# Reworking a nanobody against a bacterial HEAT repeat protein, change by change

The target is a HEAT repeat domain-containing protein from Pseudomonadota, and the sequence here may be just one domain of it. HEAT repeats are pairs of helices that stack side by side, often forming surfaces that bind other proteins.

Target sequence: MSPVNVDEWLNEILSRDAMTFEEAYWGERPPANEAVPRILQALTAPLDSYTRGKLIELLGECEDLSVLHVLEKELLSPDESMQFWASLSIDALNSLAPWQKSST

The binder is a nanobody, a single antibody domain that reaches its target mainly through three loops, CDR1 to CDR3.

Starting nanobody: QVQLQESGGGLVQAGGSLRLSCAASGNVSSKMEFGWYRQAPGKEREFVAGIHKEKTGYADSVKGRFTISRDNAKNTVYLQMNSLKPEDTAVYYCAARYGPSSPAYWGQGTQVTVSS

Folding the sequences together gives this model.
Amino acid sequence: MSPVNVDEWLNEILSRDAMTFEEAYWGERPPANEAVPRILQALTAPLDSYTRGKLIELLGECEDLSVLHVLEKELLSPDESMQFWASLSIDALNSLAPWQKSST
Amino acid sequence: QVQLQESGGGLVQAGGSLRLSCAASGNVSSKMEFGWYRQAPGKEREFVAGIHKEKTGYADSVKGRFTISRDNAKNTVYLQMNSLKPEDTAVYYCAARYGPSSPAYWGQGTQVTVSS
Repeated sequence: MSPVNVDEWLNEILSRDAMTFEEAYWGERPPANEAVPRILQALTAPLDSYTRGKLIELLGECEDLSVLHVLEKELLSPDESMQFWASLSIDALNSLAPWQKSST
Repeated sequence: QVQLQESGGGLVQAGGSLRLSCAASGNVSSKMEFGWYRQAPGKEREFVAGIHKEKTGYADSVKGRFTISRDNAKNTVYLQMNSLKPEDTAVYYCAARYGPSSPAYWGQGTQVTVSS
């Protein structure tokens, strides 16, 4: 099975089509060490609150505590929705949520 | 495991209000994440609002109009919907999960129809 292309995967994650997003989110992901830098770059652009929130949620599943600083900054966001997503993401990271999702 | 039952849907005129309820039963925890989603005919199911502990989040299309809340004593989550528009017409689903990466439990949905 070929590795998932990080650029193609991220384009699907950023899609406004909810089904495209859901298939990418719950499907096979590229390695976290390739995805995290690209997610951080994507967070520098203007995004709707839900899409931005999903990127924040993905950081919580990367299995790398170095992103905790980024997540804690989002807890101070003036956007209360970002605070919600950051809270979920921090819990996920501290609970060792897996990067790859089980289909069962 | 958790069972979810939505109620409070119905027909309302544009500009009106409705309050949806999601009663949770079974092994319910105050730490569970709850959310409301909606699906209009011919569209994908979209996020509306979420609550986790004391934090709440909203889709951009409903910010300022909808409020999610939780009554832990009653294990019930609410969606107060104000200033309703015809584009809010959808089946509204309650969802809950125990924690990160846990599968969500879904209710059966309640229809909200907003007439112009």

Numbers run sequentially along each chain as shown, so they won't match the usual antibody schemes.

The target site is mostly helical. It offers aromatic side chains (Tyr25, Trp26, Tyr50, Phe84, Trp85) alongside many acids, including Glu22, Glu57, Glu61 and Asp91, with loop residues such as Asp17 and Asp79 at the edges. Everything below, structures and binding outcomes alike, was computed and not measured, so whether any of these designs binds in reality is unknown. The starting nanobody has no reliable modelled placement on the target, so its contacts can't be read. Each step is compared with the template, meaning the best design so far.

## G57Q

Gly57 is in CDR2 and has no side chain; the change gives it a long, polar, uncharged one. As long as G57Q is included, the binder is predicted to underperform the template, by a plain margin. Neither version has a placement that can be trusted, so no contact explains the result. The added bulk may be unwelcome, but that is only an inference. The template keeps Gly57.

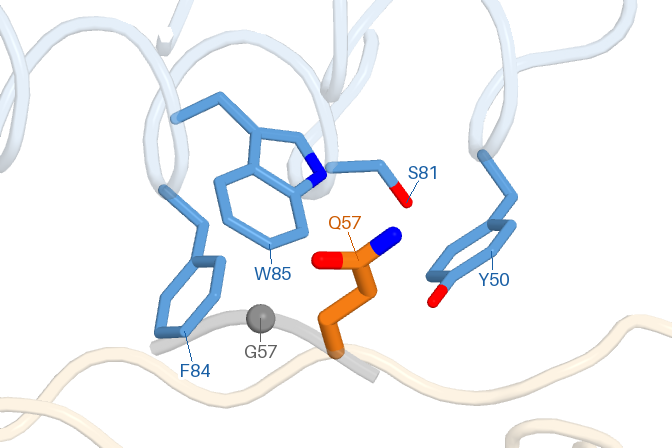
G57Q in close-up, with the old side chain in gray, the new one in orange and the target's Tyr50, Ser81, Phe84 and Trp85 in blue. Here and below, any dashes link polar atoms that lie close in one sampled model; the text follows the consensus of the predictions, so the two can differ.

## K55V

Lys55, also in CDR2, is long and positively charged, while valine is short and greasy. The model says K55V weakens the interface with the target, again plainly. The placement is still unreliable before and after, so what Lys55 was doing remains open. Losing a positive charge near a target rich in acids could matter, though the contacts can't confirm it. Lys55 stays.

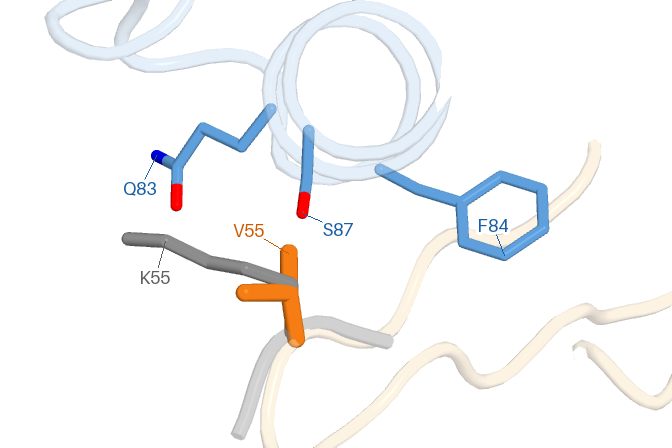
K55V in close-up, with the target's Gln83, Phe84 and Ser87.

## G57T

Back at Gly57, this change tries threonine, which is smaller than glutamine and branched close to the backbone. Should G57T be adopted, the target is expected to be held more weakly, by a plain margin. There is no dependable pose on either side of the change, so the contacts are silent once more. Glutamine and threonine both add size and polarity here, and either could be the problem. The template is unchanged.

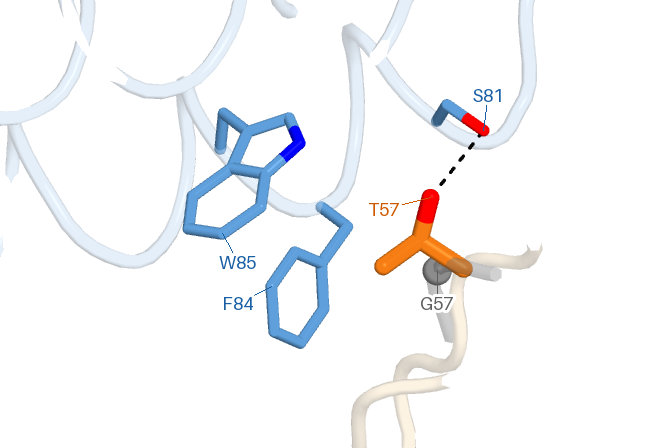
G57T in close-up, with the target's Ser81, Phe84 and Trp85.

## H52Y

Position 52 is in CDR2, and the change swaps histidine for the larger tyrosine, an aromatic ring carrying a hydroxyl. If the binder undergoes H52Y, its complex with the target is predicted to form far more readily. The template's His52 had no readable contacts. In the new model, Tyr52 lies against the target's Phe84, Ser87, Leu88 and Asp91, and also hydrogen-bonds to Asp91. A likely reason is that tyrosine suits a mixed patch, greasy in places and polar in others. H52Y is carried forward, and the template now has a placement that can be read.

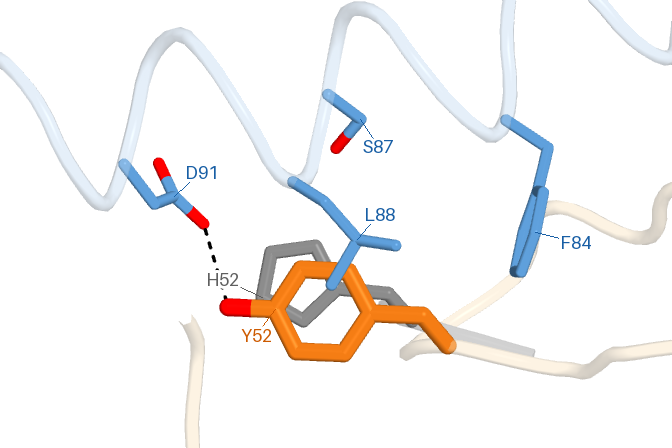
H52Y in close-up, with the target's Phe84, Ser87, Leu88 and Asp91.

## P103D

Pro103 is in CDR3, where it rests against the target's Trp26. The change puts a negatively charged aspartate there. As long as P103D is included, the binder is predicted to underperform the template by a wide margin. Asp103 only grazes Trp26. The probable cause is that a small charged group is a poor substitute for a greasy one against a large aromatic ring. Pro103 stays in the template.

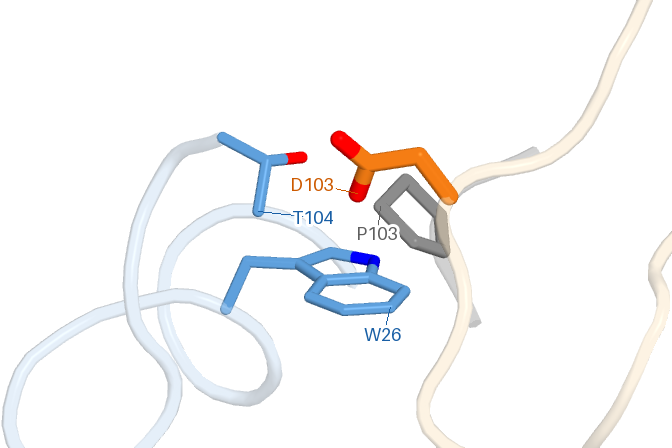
P103D in close-up, with the target's Trp26 and Thr104.

## Y52H, T56L and Y58E

Three CDR2 positions change together. In the template, Tyr52 covers Phe84, Ser87, Leu88 and Asp91 and hydrogen-bonds to Asp91; Thr56 lightly contacts Glu80, Ser81 and Phe84; and the backbone of Tyr58 hydrogen-bonds to Ser81. The model says Y52H, T56L and Y58E together weaken the interface with the target severely. The reliable placement disappears, and every one of those contacts with it. Undoing the tyrosine at 52 may well contribute, but this step can't divide the blame among the three. None is kept.

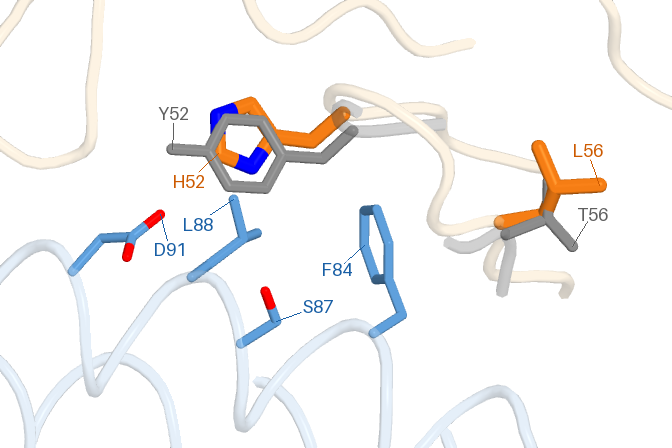
Y52H and T56L in close-up, with the target's Phe84, Ser87, Leu88 and Asp91.

## S102F

Ser102 is a small polar CDR3 residue that lightly contacts the target's Trp26. The change makes it a bulky phenylalanine. Should S102F be adopted, the target is expected to be held far more weakly. Phe102 does find a greasy partner in the target's Phe21, but the binder's Glu44, in the framework, loses its contact with Asp17. The large side chain probably doesn't fit without disturbing the rest of the interface. Ser102 remains.

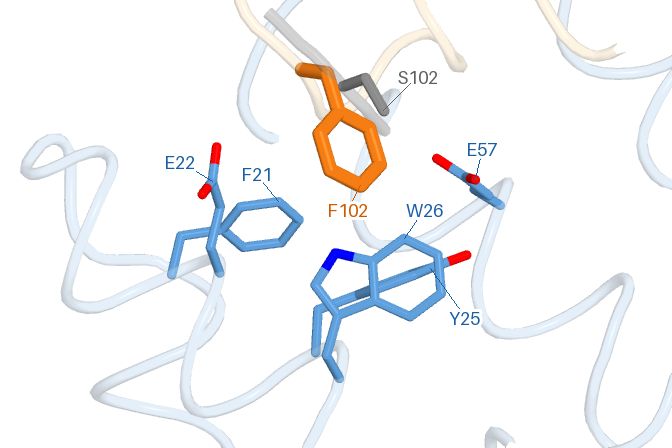
S102F in close-up, the old binder laid onto the new pose, with the target's Phe21, Glu22, Tyr25, Trp26 and Glu57.

## Y52N

This change replaces Tyr52 with asparagine, which is polar but small and has no ring. If the binder undergoes Y52N, its complex with the target is predicted to form far less readily. The tyrosine's contacts with Phe84, Ser87, Leu88 and Asp91 can no longer be seen, because the model loses its dependable placement. Polarity alone apparently can't replace an aromatic surface here. Tyr52 stays.

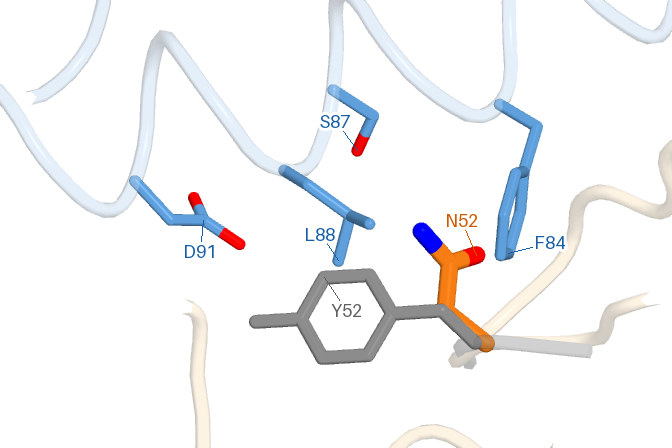
Y52N in close-up, with the target's Phe84, Ser87, Leu88 and Asp91.

## S102N

Position 102 now goes from serine to asparagine, a modest increase in size that stays polar. As long as S102N is included, the binder is predicted to track the template closely. Ser102 has only a light contact with Trp26, and Asn102 has the same. With so little resting on this side chain, a small polar swap has little to gain or lose. With no gain to show, the change isn't carried forward.

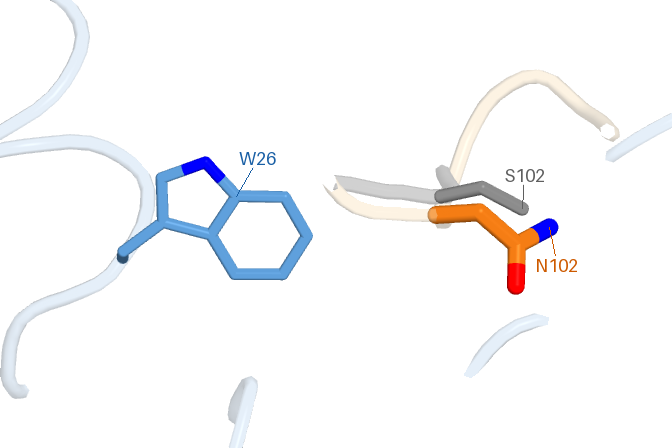
S102N in close-up, with the target's Trp26.

## Y52R

Arginine at 52 is long and positively charged, and the target's acidic Asp91 is within reach of this position. The model says Y52R weakens the interface with the target by a large margin. No reliable pose survives, so neither the tyrosine's contacts nor any new salt bridge can be seen. It seems that a positive charge doesn't make up for the lost aromatic ring. The template keeps Tyr52.

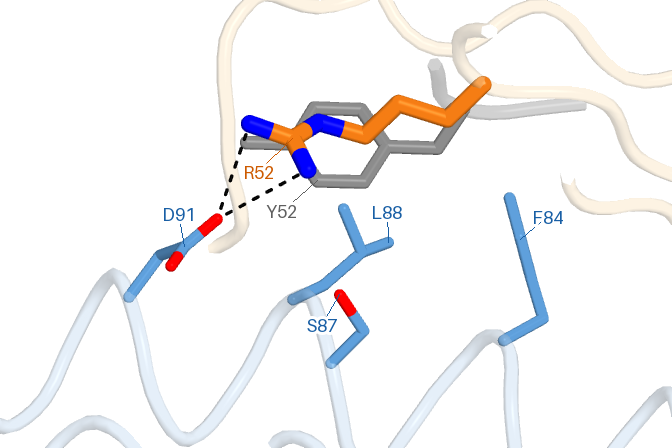
Y52R in close-up, with the target's Phe84, Ser87, Leu88 and Asp91.

## K53N, G57M and P100W

This step alters two CDR2 positions and one in CDR3. In the template, Lys53 forms a salt bridge with the target's Asp91, Gly57 lightly contacts Ser81 and Phe84, and Pro100 sits against Leu88, Asp91 and Ala92. Should K53N, G57M and P100W be adopted together, the target is expected to be held more weakly, by a plain margin.

The two larger side chains do gain contacts. Met57 reaches Ser49, Tyr50, Ser81, Phe84 and Trp85, while Trp100 covers Glu61, Asp91, Ala92, Ser95 and Ala97, and its backbone hydrogen-bonds to Lys101. Against that, uncharged Asn53 can't keep the salt bridge. Elsewhere on the binder, Glu33 leaves Leu88 and comes near Glu57, a like charge; Phe47 leaves Trp85; and Tyr58 loses its backbone hydrogen bond to Ser81. The new contacts may cost more than they bring, but no single change can be blamed. All three are dropped.

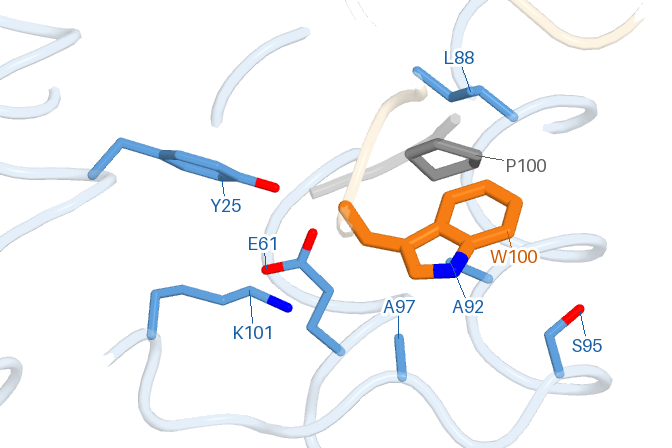
P100W in close-up, the old binder laid onto the new pose, with the target's Tyr25, Glu61, Leu88, Ala92, Ser95, Ala97 and Lys101.

## T56W

Thr56 in CDR2 lightly contacts the target's Glu80, Ser81 and Phe84, and the change gives it the largest natural side chain. If the binder undergoes T56W, its complex with the target is predicted to form less readily, by a plain margin. Trp56 sits against Glu80 and hydrogen-bonds to it, but the light contacts with Ser81 and Phe84 are gone. A big greasy ring beside a charged glutamate is probably a weak trade. Thr56 stays.

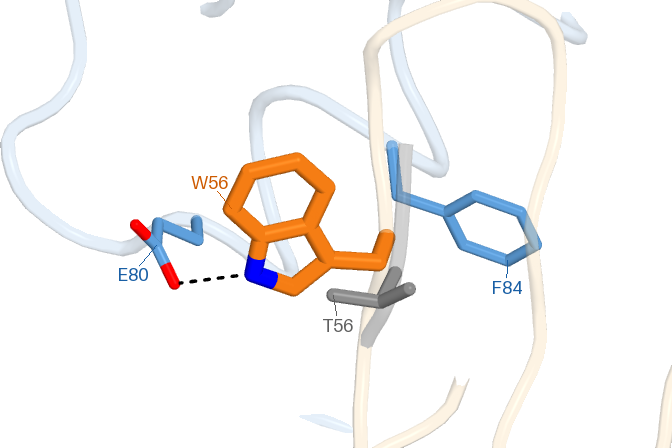
T56W in close-up, with the target's Glu80 and Phe84.

## G99R

Gly99 is in CDR3 and has no lasting contact with the target. Arginine adds length and a positive charge. As long as G99R is included, the binder is predicted to outbind the template, by a plain margin. Arg99 forms a salt bridge with the target's Glu57, lies against it, and hydrogen-bonds to Tyr25.

There are costs. The binder's Arg97 gives up its own salt bridge with Glu57, Asp60 loses a hydrogen bond to the backbone of Ser49, Pro100 leaves Ala92, and Glu33 ends up near the like-charged Glu57. The likeliest gain is the new positive charge facing an acid. G99R joins the template.

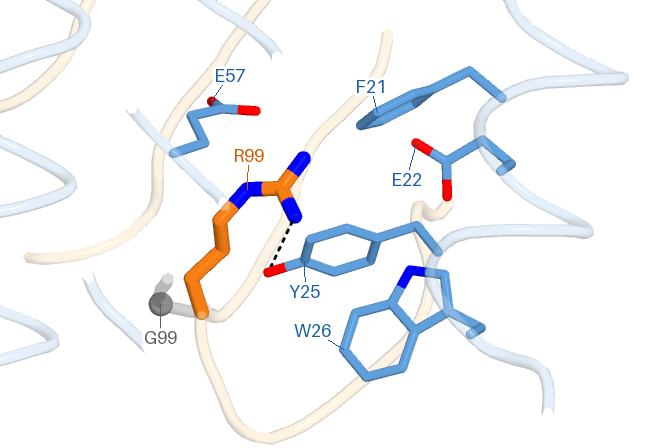
G99R in close-up, the old binder laid onto the new pose, with the target's Phe21, Glu22, Tyr25, Trp26 and Glu57.

## A104F

Ala104, near the end of CDR3, lightly contacts the target's Glu22 and Trp26. The change swaps its small side chain for a bulky aromatic one. The model says A104F weakens the interface with the target severely. The whole pose shifts, and Phe104 has no lasting contact of its own. The framework residues Tyr37 and Glu44 lose their contacts with Ala18 and Asp17, and even the relief of moving Glu33 away from Glu57 doesn't compensate. There is probably no room for a large side chain here. Ala104 stays.

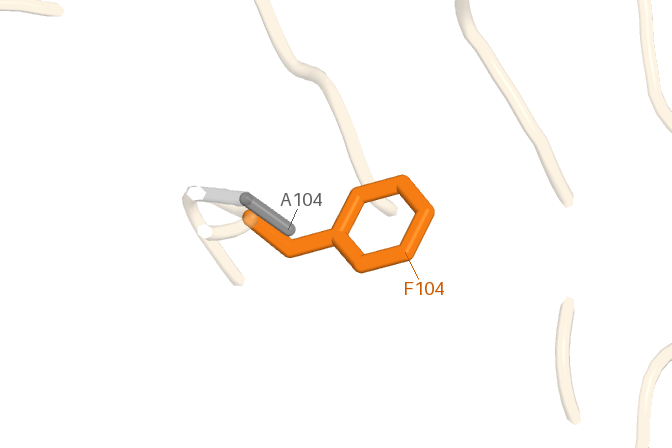
A104F in close-up, the old binder laid onto the new pose, with no target residue close enough to be drawn.

## E54G, G57A and Y98D

Two CDR2 positions and one in CDR3 change together. In the template, Glu54 and Tyr98 have no lasting contact with the target, and Gly57 only brushes Ser81 and Phe84. Should E54G, G57A and Y98D be adopted together, the target is expected to be held more tightly, by a plain margin. Gly54 and Asp98 still make no lasting contact, while Ala57 now sits firmly against Ser81 and Phe84. That small greasy methyl group is the only visible gain at the three positions, but the changes were never separated, so the credit is shared. All three join the template.

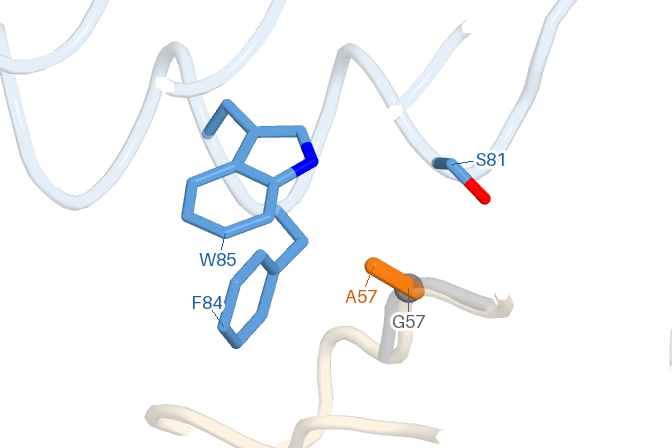
G57A in close-up, with the target's Ser81, Phe84 and Trp85.

## T56S

Serine at 56 keeps threonine's hydroxyl and drops a methyl group. If the binder undergoes T56S, its complex with the target is predicted to form about as readily. Ser56 keeps the same light contacts with Glu80, Ser81 and Phe84, and the binder's Asp60 gains a hydrogen bond to the backbone of Ser49. So slight a change to a lightly used side chain would be expected to matter little. The template keeps Thr56.

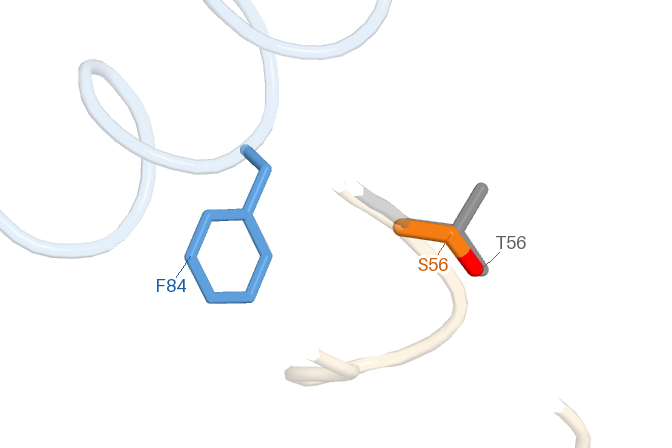
T56S in close-up, with the target's Phe84.

## P103L

Position 103 now goes from proline to leucine, which is also greasy but more flexible. As long as P103L is included, the binder is predicted to underperform the template by a wide margin. Pro103 rests against Trp26, whereas Leu103 only grazes it, and a new salt bridge between the binder's Arg99 and the target's Glu61 doesn't make up the difference. Greasiness alone seems not to be enough; proline's rigid shape may matter too. Pro103 stays.

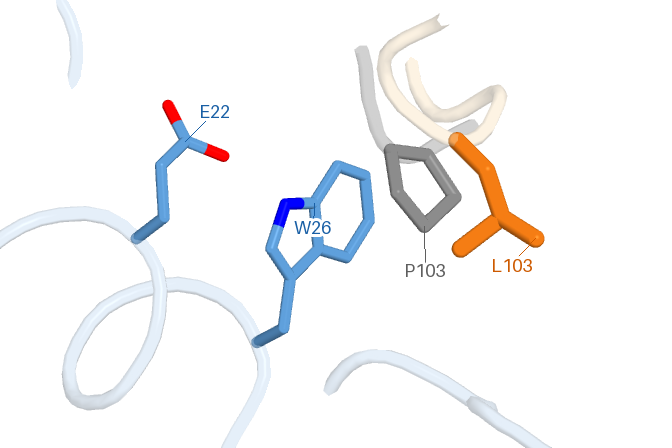
P103L in close-up, with the target's Glu22 and Trp26.

## The design that comes out best

The overall best is the template as it now stands: the starting nanobody with H52Y, G99R, E54G, G57A and Y98D. It is predicted to bind far better than the start, and its modelled placement is now a confident one.

Final nanobody: QVQLQESGGGLVQAGGSLRLSCAASGNVSSKMEFGWYRQAPGKEREFVAGIYKGKTAYADSVKGRFTISRDNAKNTVYLQMNSLKPEDTAVYYCAARDRPSSPAYWGQGTQVTVSS

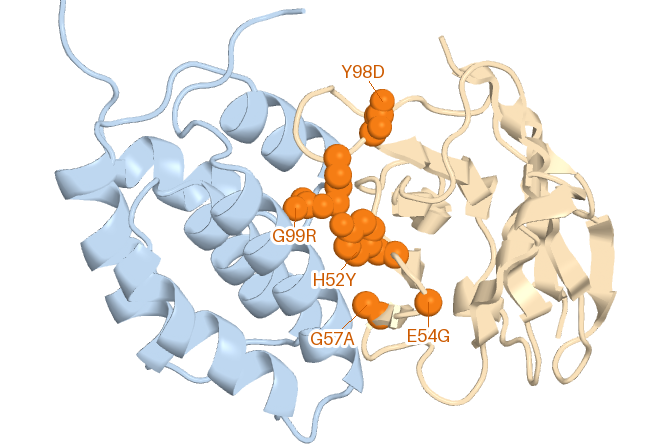
The whole final complex, with the target in pale blue, the binder in pale orange, and the side chains that differ from the start as orange spheres.

## What this target wants from a binder

The predictions favor a tyrosine at 52 above all. It covers Phe84, Ser87, Leu88 and Asp91 and hydrogen-bonds to Asp91. Asparagine and arginine each fare far worse there, and histidine does so in company with other changes.

Proline at 103 is the other clear anchor, resting against Trp26, and neither a charged nor a flexible greasy replacement holds up. Its neighbors need to stay small: phenylalanine is heavily penalized at both 102 and 104, while serine and asparagine are interchangeable at 102.

Positive charge suits the acidic parts of the site. Arg99 helps by pairing with Glu57, and in the final model Arg97 pairs with Glu22, Lys53 with Asp91 and Lys63 with Asp79. Of these, only position 99 was tested on its own. Lys55 is also best kept: it lies against Gln83, Phe84 and Ser87, and valine there is predicted to be worse.

At 57, small looks best. Glutamine and threonine do worse, methionine does worse in a mixed step, and alanine appears in a winning trio, so its own share is uncertain. At 56, threonine or serine will do, and tryptophan is best avoided.

The predictions also favor judging a bulky side chain by what it displaces as well as by what it touches. One weakness remains in the final model: the binder's Glu33 and Glu44 sit near the target's Glu57 and Asp17, like charges facing each other, although both also make packing contacts. No step tested either position, so whether changing them would help is an open question.